Designing a minibinder against CheW

CheW is a bacterial chemotaxis protein that positively regulates the kinase CheA. The site in question spans several of its strands, the loops beside them and a helix near its C-terminus. The binder is a 67-residue miniprotein with three helices.

Target sequence: MEEQKRSRPSEADRATDDPWGILSRDDDQSFFCMRMLGERYAFDASHALEVIRLGLLTRLPASPSFLPGVFNHRGEVLAVLDLGQLISDKPTSFAHGSRSVIVQAGPWKLALLAEGIEGLIRIRSEDLEPPPSAGSSTAELLSQVGHDDRGAVAILDLRRVVDAARARSLA

Starting binder: MSRRRRRRGVLAAIIYLLFYGPSSKSEIAREFRRPILEAMEKDKDPEEKVAEILEKFADRLLEELER

All structures and binding effects here are computed, not measured. Each mutant is made from, and compared with, the working design, meaning the best binder so far. Mutations always refer to the binder.

Q: Do G9R and Y16W together compromise predicted recognition of CheW?

A: No, predicted recognition improves greatly. Neither original residue makes a lasting contact. The binder now shifts, and its R9 hydrogen-bonds to the backbone of CheW L170. Its W16 lies against CheW L67, W108, V162, A165, R166 and S169, and hydrogen-bonds to S169. A broad indole ring plausibly suits this largely nonpolar patch, though the credit cannot be divided. Both mutations enter the working design.

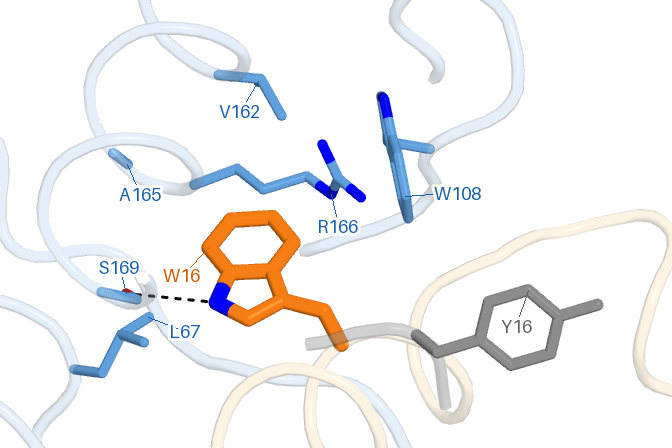
Y16W beside CheW L67, W108, V162, A165, R166 and S169, with the old side chain gray, the new one orange and target residues blue. Only one of the repeated predictions is pictured each time, with dashes for its possible hydrogen bonds; only those that persist from model to model count as bonds in the text.

Q: Claim: the P46T, E47W mutant and the working design are predicted to bind about equally. True or false?

A: False; the mutant is predicted to bind far worse and is dropped. In helix 3, P46 grazes CheW T58 and E47 forms a salt bridge with CheW R59. The mutant cannot be placed reliably, so its contacts are unknown. Tryptophan may be too bulky here, or losing proline may disturb the helix.

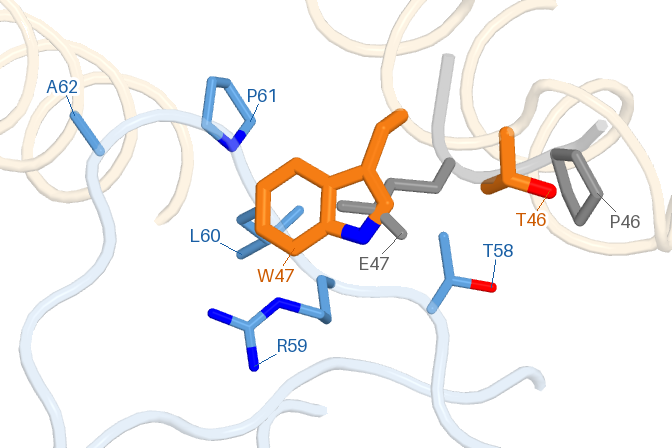
P46T and E47W, laid onto the earlier design's pose, near CheW T58 to A62.

Q: Following F19L and E55A, how does the binder compare with the working design?

A: It is predicted to bind worse. In helix 1, F19 rests on CheW V70 and A79 and makes a backbone hydrogen bond with K109. Leucine only brushes CheW L60 and V77, and the binder moves. E55A also removes a contact with CheW P61. The smaller leucine may underfill a nonpolar hollow, but either mutation could contribute. Neither is kept.

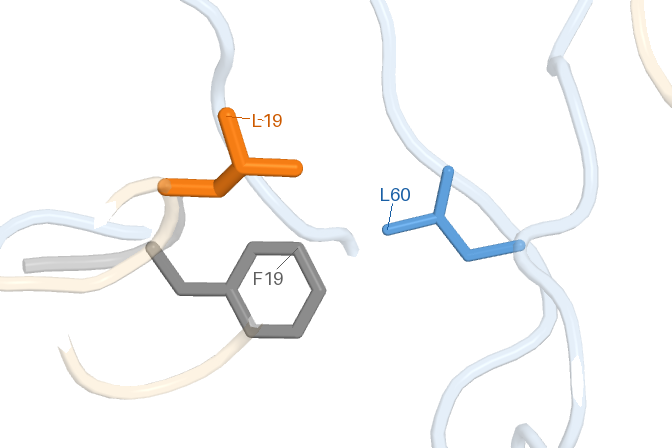
F19L near CheW L60, with the old binder laid onto the new pose.

Q: How do L37G and L54H look for binding?

A: Poor; predicted binding deteriorates sharply. L37 in helix 2 covers CheW N72, G75 and V77, while L54 in helix 3 meets CheW P61. No dependable binding arrangement emerges for the mutant. Glycine removes a side chain and tends to weaken helices, and histidine adds polarity, so both are plausible causes. Both leucines stay.

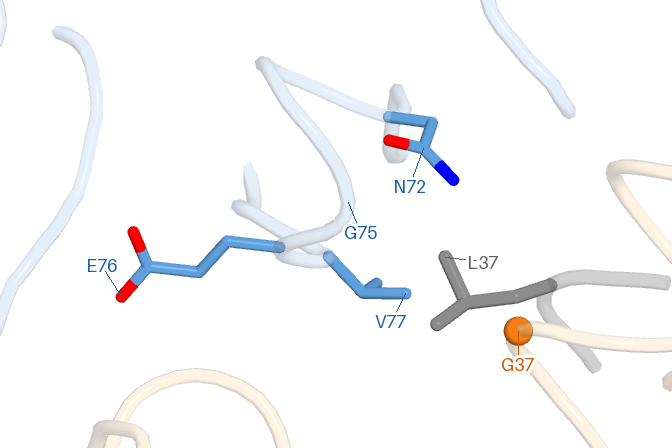
L37G beside CheW N72, G75, E76 and V77.

Q: Do Y20I and E47D compromise predicted recognition?

A: No, it improves. Y20 lies against CheW P107 and W108, whereas isoleucine reaches A79, W108 and L110 and makes a backbone hydrogen bond with K109. A branched nonpolar side chain seems well matched to these strands. D47 trades the salt bridge with CheW R59 for a hydrogen bond to its backbone. The pair is carried forward, with individual contributions unresolved.

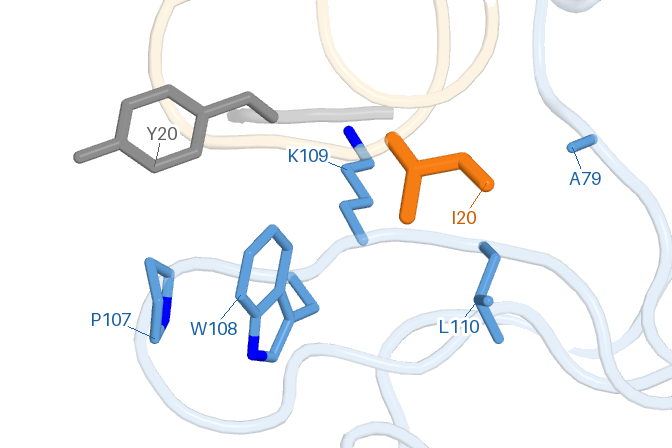
Y20I among CheW A79, P107, W108, K109 and L110.

Q: Claim: the L11R mutant is expected to bind about as well as the working design. True or false?

A: False; it is predicted to bind far worse. L11 in helix 1 touches CheW P61, but arginine instead hydrogen-bonds to the backbone of CheW S169. The binder shifts, and its R8 and R9 lose their hydrogen bonds to CheW A171 and L170. A long, charged side chain apparently fits poorly here, so leucine remains.

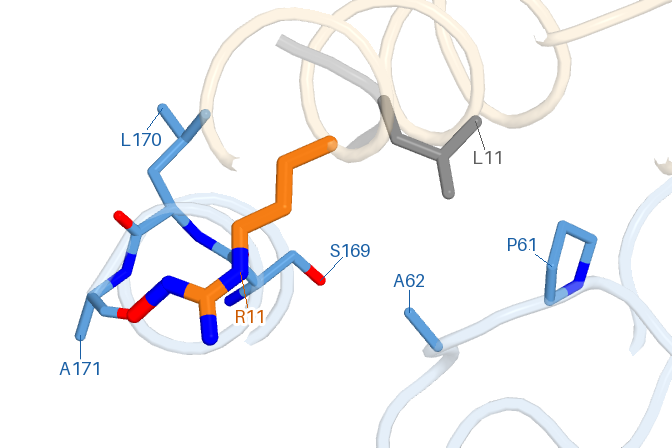
L11R with CheW P61, A62, S169, L170 and A171.

Q: After R8H and E41Q, how does the binder compare with the working design?

A: It is predicted to bind comparably. Position 8 swaps a hydrogen bond to the backbone of CheW A171 for one to A62. E41 in helix 2 hydrogen-bonds to CheW N72, which glutamine only skims. Neither original bond seems essential, although opposing effects could cancel. The working design is unchanged.

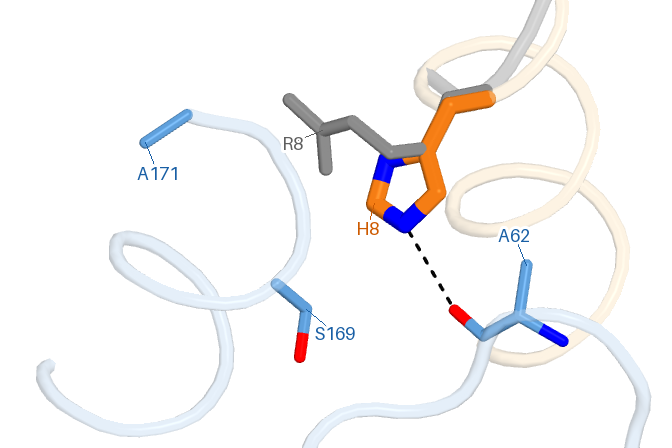
R8H with CheW A62, S169 and A171.

Q: How do L11R and I20E look for binding?

A: Poor; predicted binding falls steeply, and both are discarded. R11 finds no stable partner. E20 keeps the backbone bond to CheW K109 but leaves the nonpolar A79, W108 and L110 for E76, L78 and K109, bringing two negative charges close together. That looks unfavorable, yet L11R alone causes a large predicted loss, so the cost of I20E is uncertain.

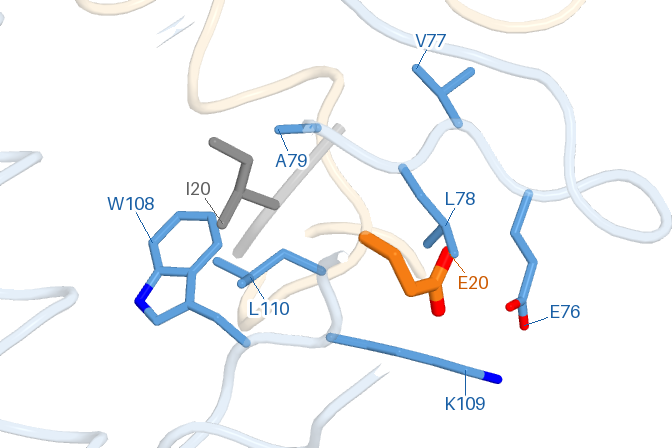
I20E with CheW E76 to A79 and W108 to L110.

Q: Do A13M and K25S compromise predicted recognition?

A: No, it is essentially unaffected. Methionine in helix 1 turns a glancing contact with CheW L170 into a fuller one. In the following loop, serine removes a positive charge near CheW K109 and makes no lasting contact. Both changes look chemically helpful, and the contacts do not explain the lack of gain. Neither is adopted.

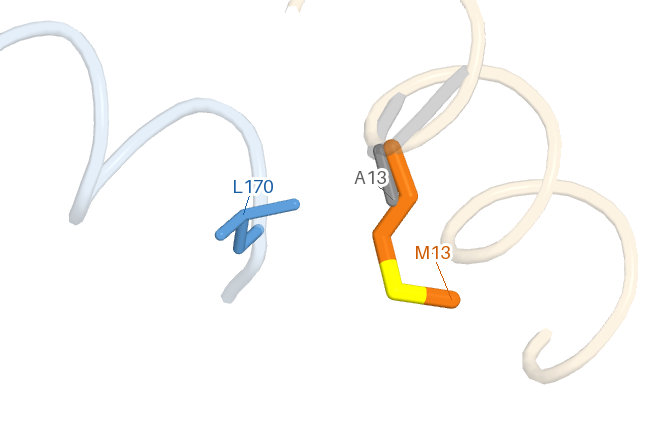
A13M beside CheW L170.

Q: Claim: the G21N mutant and the working design are predicted to bind about equally. True or false?

A: True, about equally. This loop glycine sits at the fringe of CheW P107 and W108, and asparagine settles against W108. The binder's F19 gains a backbone bond with CheW A79, while its W16 loses touch with CheW L67. The gains and losses may balance, and glycine is retained.

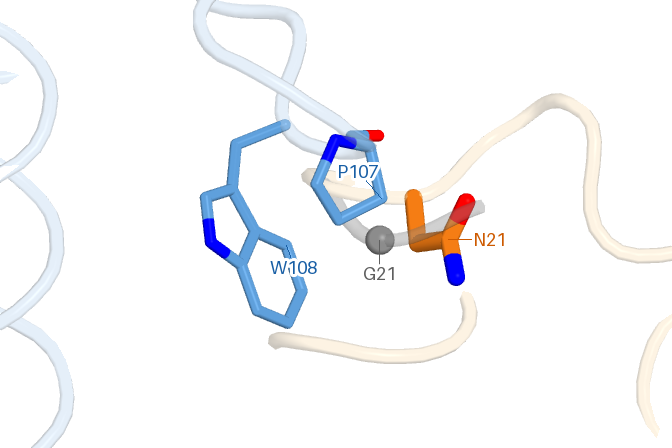
G21N beside CheW P107 and W108.

Q: With I20D and P22G, how does the binder compare with the working design?

A: It is predicted to bind worse. Aspartate keeps contact with CheW W108 but gives up A79, L110 and the backbone bond to K109. The loop's P22 leans on CheW P107 and W108, while glycine scarcely reaches P107. Charge on a nonpolar patch and a looser loop are both reasonable explanations. The mutant is set aside.

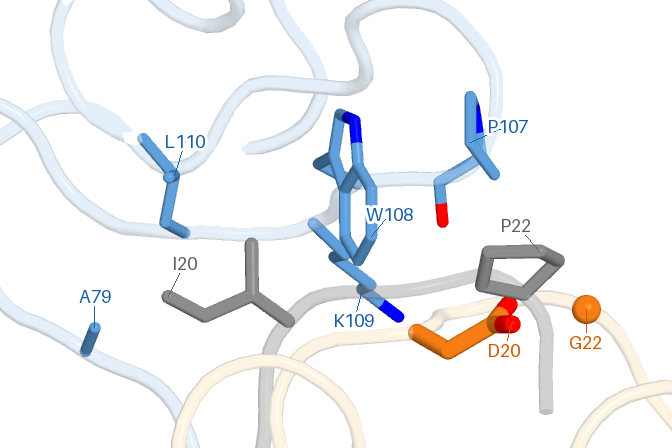
I20D and P22G with CheW A79 and P107 to L110.

Q: How does L54Q look for binding?

A: Poor; predicted binding deteriorates. Glutamine preserves leucine's contact with CheW P61 and adds L60, but the binder's R8, A12 and I20 lose contacts with CheW A171, S169 and L110, respectively. A polar amide probably suits this nonpolar spot less well, a reading that also fits the earlier mutant containing L54H. Leucine stays.

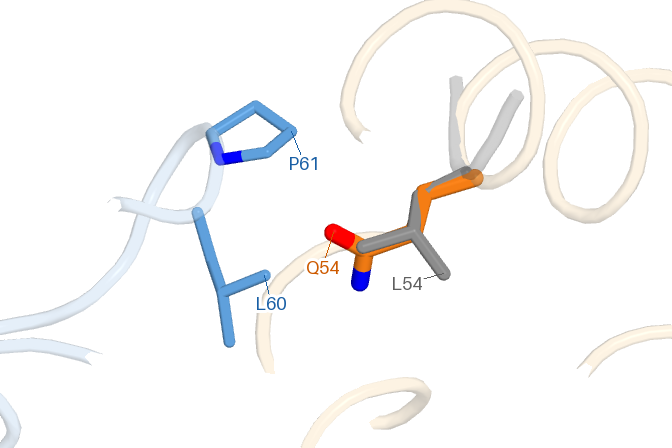
L54Q beside CheW L60 and P61.

Q: Do R9M and V50P compromise predicted recognition?

A: Yes, severely. Methionine cannot reproduce arginine's hydrogen bond to the backbone of CheW L170 and hardly meets that residue. P50 touches CheW T58 just as valine does, but proline lacks the backbone NH that a helix uses and may distort helix 3. Either could account for the loss, and neither is kept.

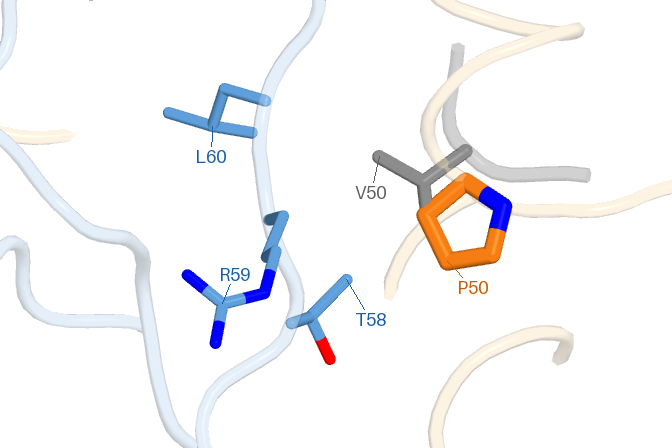
V50P near CheW T58, R59 and L60.

Q: Claim: the L11F, F19Y mutant is expected to match the working design in binding. True or false?

A: False; it is predicted to bind far worse and is rejected. F11 meets CheW A62 instead of P61, and the binder's L54 and E55 also lose P61. Y19 keeps phenylalanine's contacts with CheW V70 and V77 but brings a hydroxyl into nonpolar surroundings. Extra bulk at 11, polarity at 19 or both may be responsible.

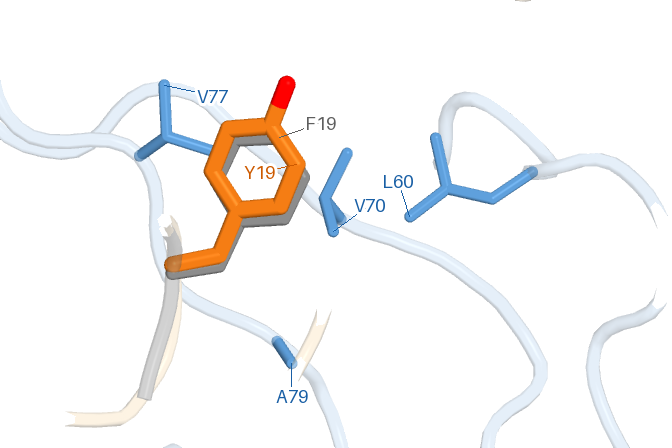
F19Y among CheW L60, V70, V77 and A79.

Q: Following D47S, how does the binder compare with the working design?

A: It is predicted to bind comparably. Like aspartate, serine lies against CheW R59 and hydrogen-bonds to its backbone. Negative charge therefore seems unnecessary at this position, where a small hydrogen-bonding side chain appears sufficient. With no clear gain, D47 remains.

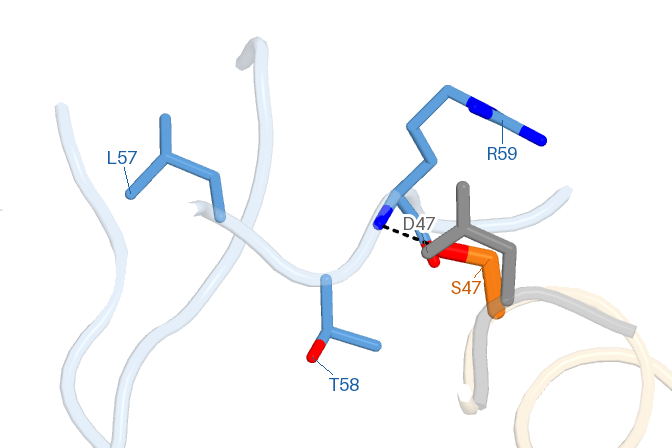
D47S beside CheW L57, T58 and R59.

Q: How do F19R and G21S look for binding?

A: Poor; predicted binding deteriorates greatly. R19 leaves CheW V70 and V77 for W108, and S21 drifts toward CheW E76. The binder is displaced, and its R8, R9 and L11 lose contacts. Since position 21 tolerates asparagine, a charge at the nonpolar seat of F19 is the likelier cause, though it is not tested alone. Neither mutation is kept.

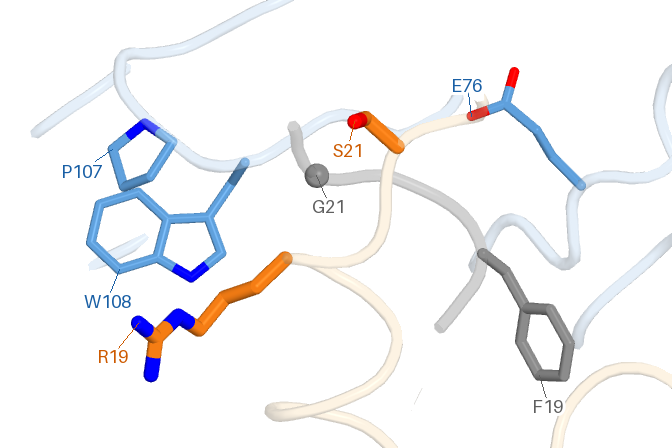
F19R and G21S near CheW E76, P107 and W108, with the old binder laid onto the new pose.

Q: Does M40V compromise predicted recognition?

A: No, predicted recognition improves. In helix 2, valine keeps methionine's contacts with CheW T58, F71, N72 and V77 but no longer reaches V70. The binder's F19 gains side-chain contact and a backbone bond with CheW A79, although its L11 and E55 lose CheW P61 and its W16 loses L67. The shorter side chain may let the binder sit more snugly on the strands. M40V joins the working design.

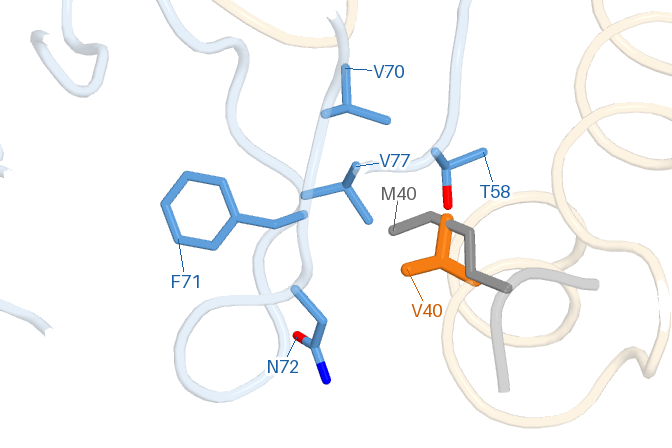
M40V among CheW T58, V70, F71, N72 and V77.

Q: Claim: the L11R, I36V mutant and the working design are predicted to bind about equally. True or false?

A: False; the mutant is predicted to bind far worse and is dropped. L11 now only grazes CheW A62, and arginine makes no lasting contact. In helix 2, V36 touches CheW V77 as isoleucine does. These small differences do not explain the loss, but L11R is the likelier cause, given its earlier effect alone.

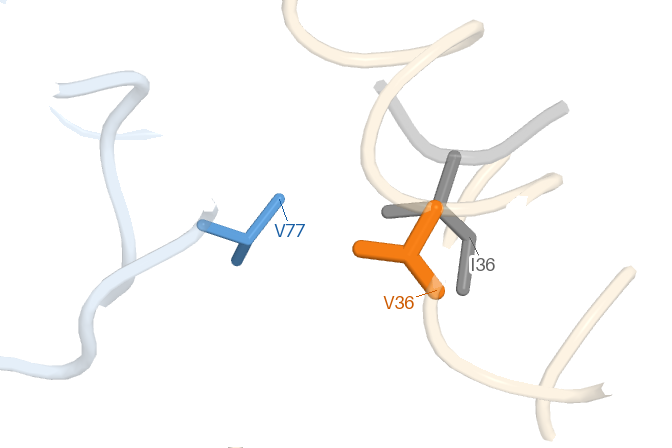
I36V beside CheW V77.

The best design overall carries G9R, Y16W, Y20I, M40V and E47D. It is predicted to bind far better than the starting binder, with a confidently modelled interface.

Final binder: MSRRRRRRRVLAAIIWLLFIGPSSKSEIAREFRRPILEAVEKDKDPDEKVAEILEKFADRLLEELER

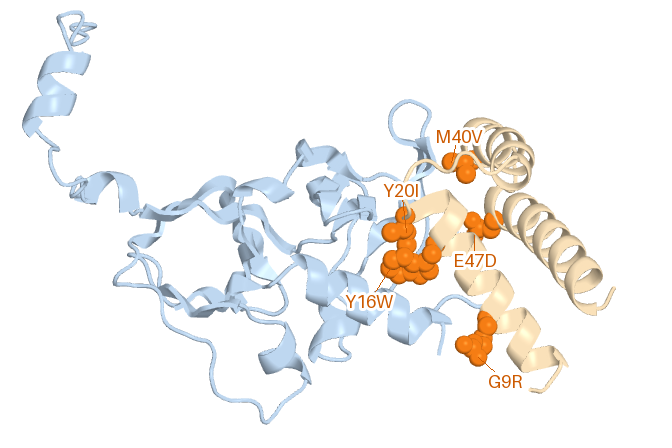
The final complex, with CheW pale blue, the binder pale orange and side chains that differ from the start shown as orange spheres.

The predictions favor a largely nonpolar interface centered on helix 1. They favor tryptophan at binder position 16, between CheW W108 and the C-terminal helix; phenylalanine at 19, against CheW L60, V70, V77 and A79; and isoleucine at 20, against CheW A79, W108 and L110. Backbone hydrogen bonds from 19 and 20 accompany this packing, and arginine at 9 reaches the backbone of CheW L170. Support for these choices comes from paired mutations.

On the other helices, the predictions favor compact valine at 40 and leucines at 37 and 54, facing CheW V77 and P61. Position 47 accepts a small polar residue that bonds to the backbone of CheW R59, and positions 8, 13, 21, 25 and 41 appear tolerant of the changes tried.

The clearest things to avoid are arginine in place of L11 and glutamine in place of L54. With less certainty, the predictions also disfavor charge at 19 or 20, bulky rings at 11 or 47, and glycine or proline substitutions within the helices.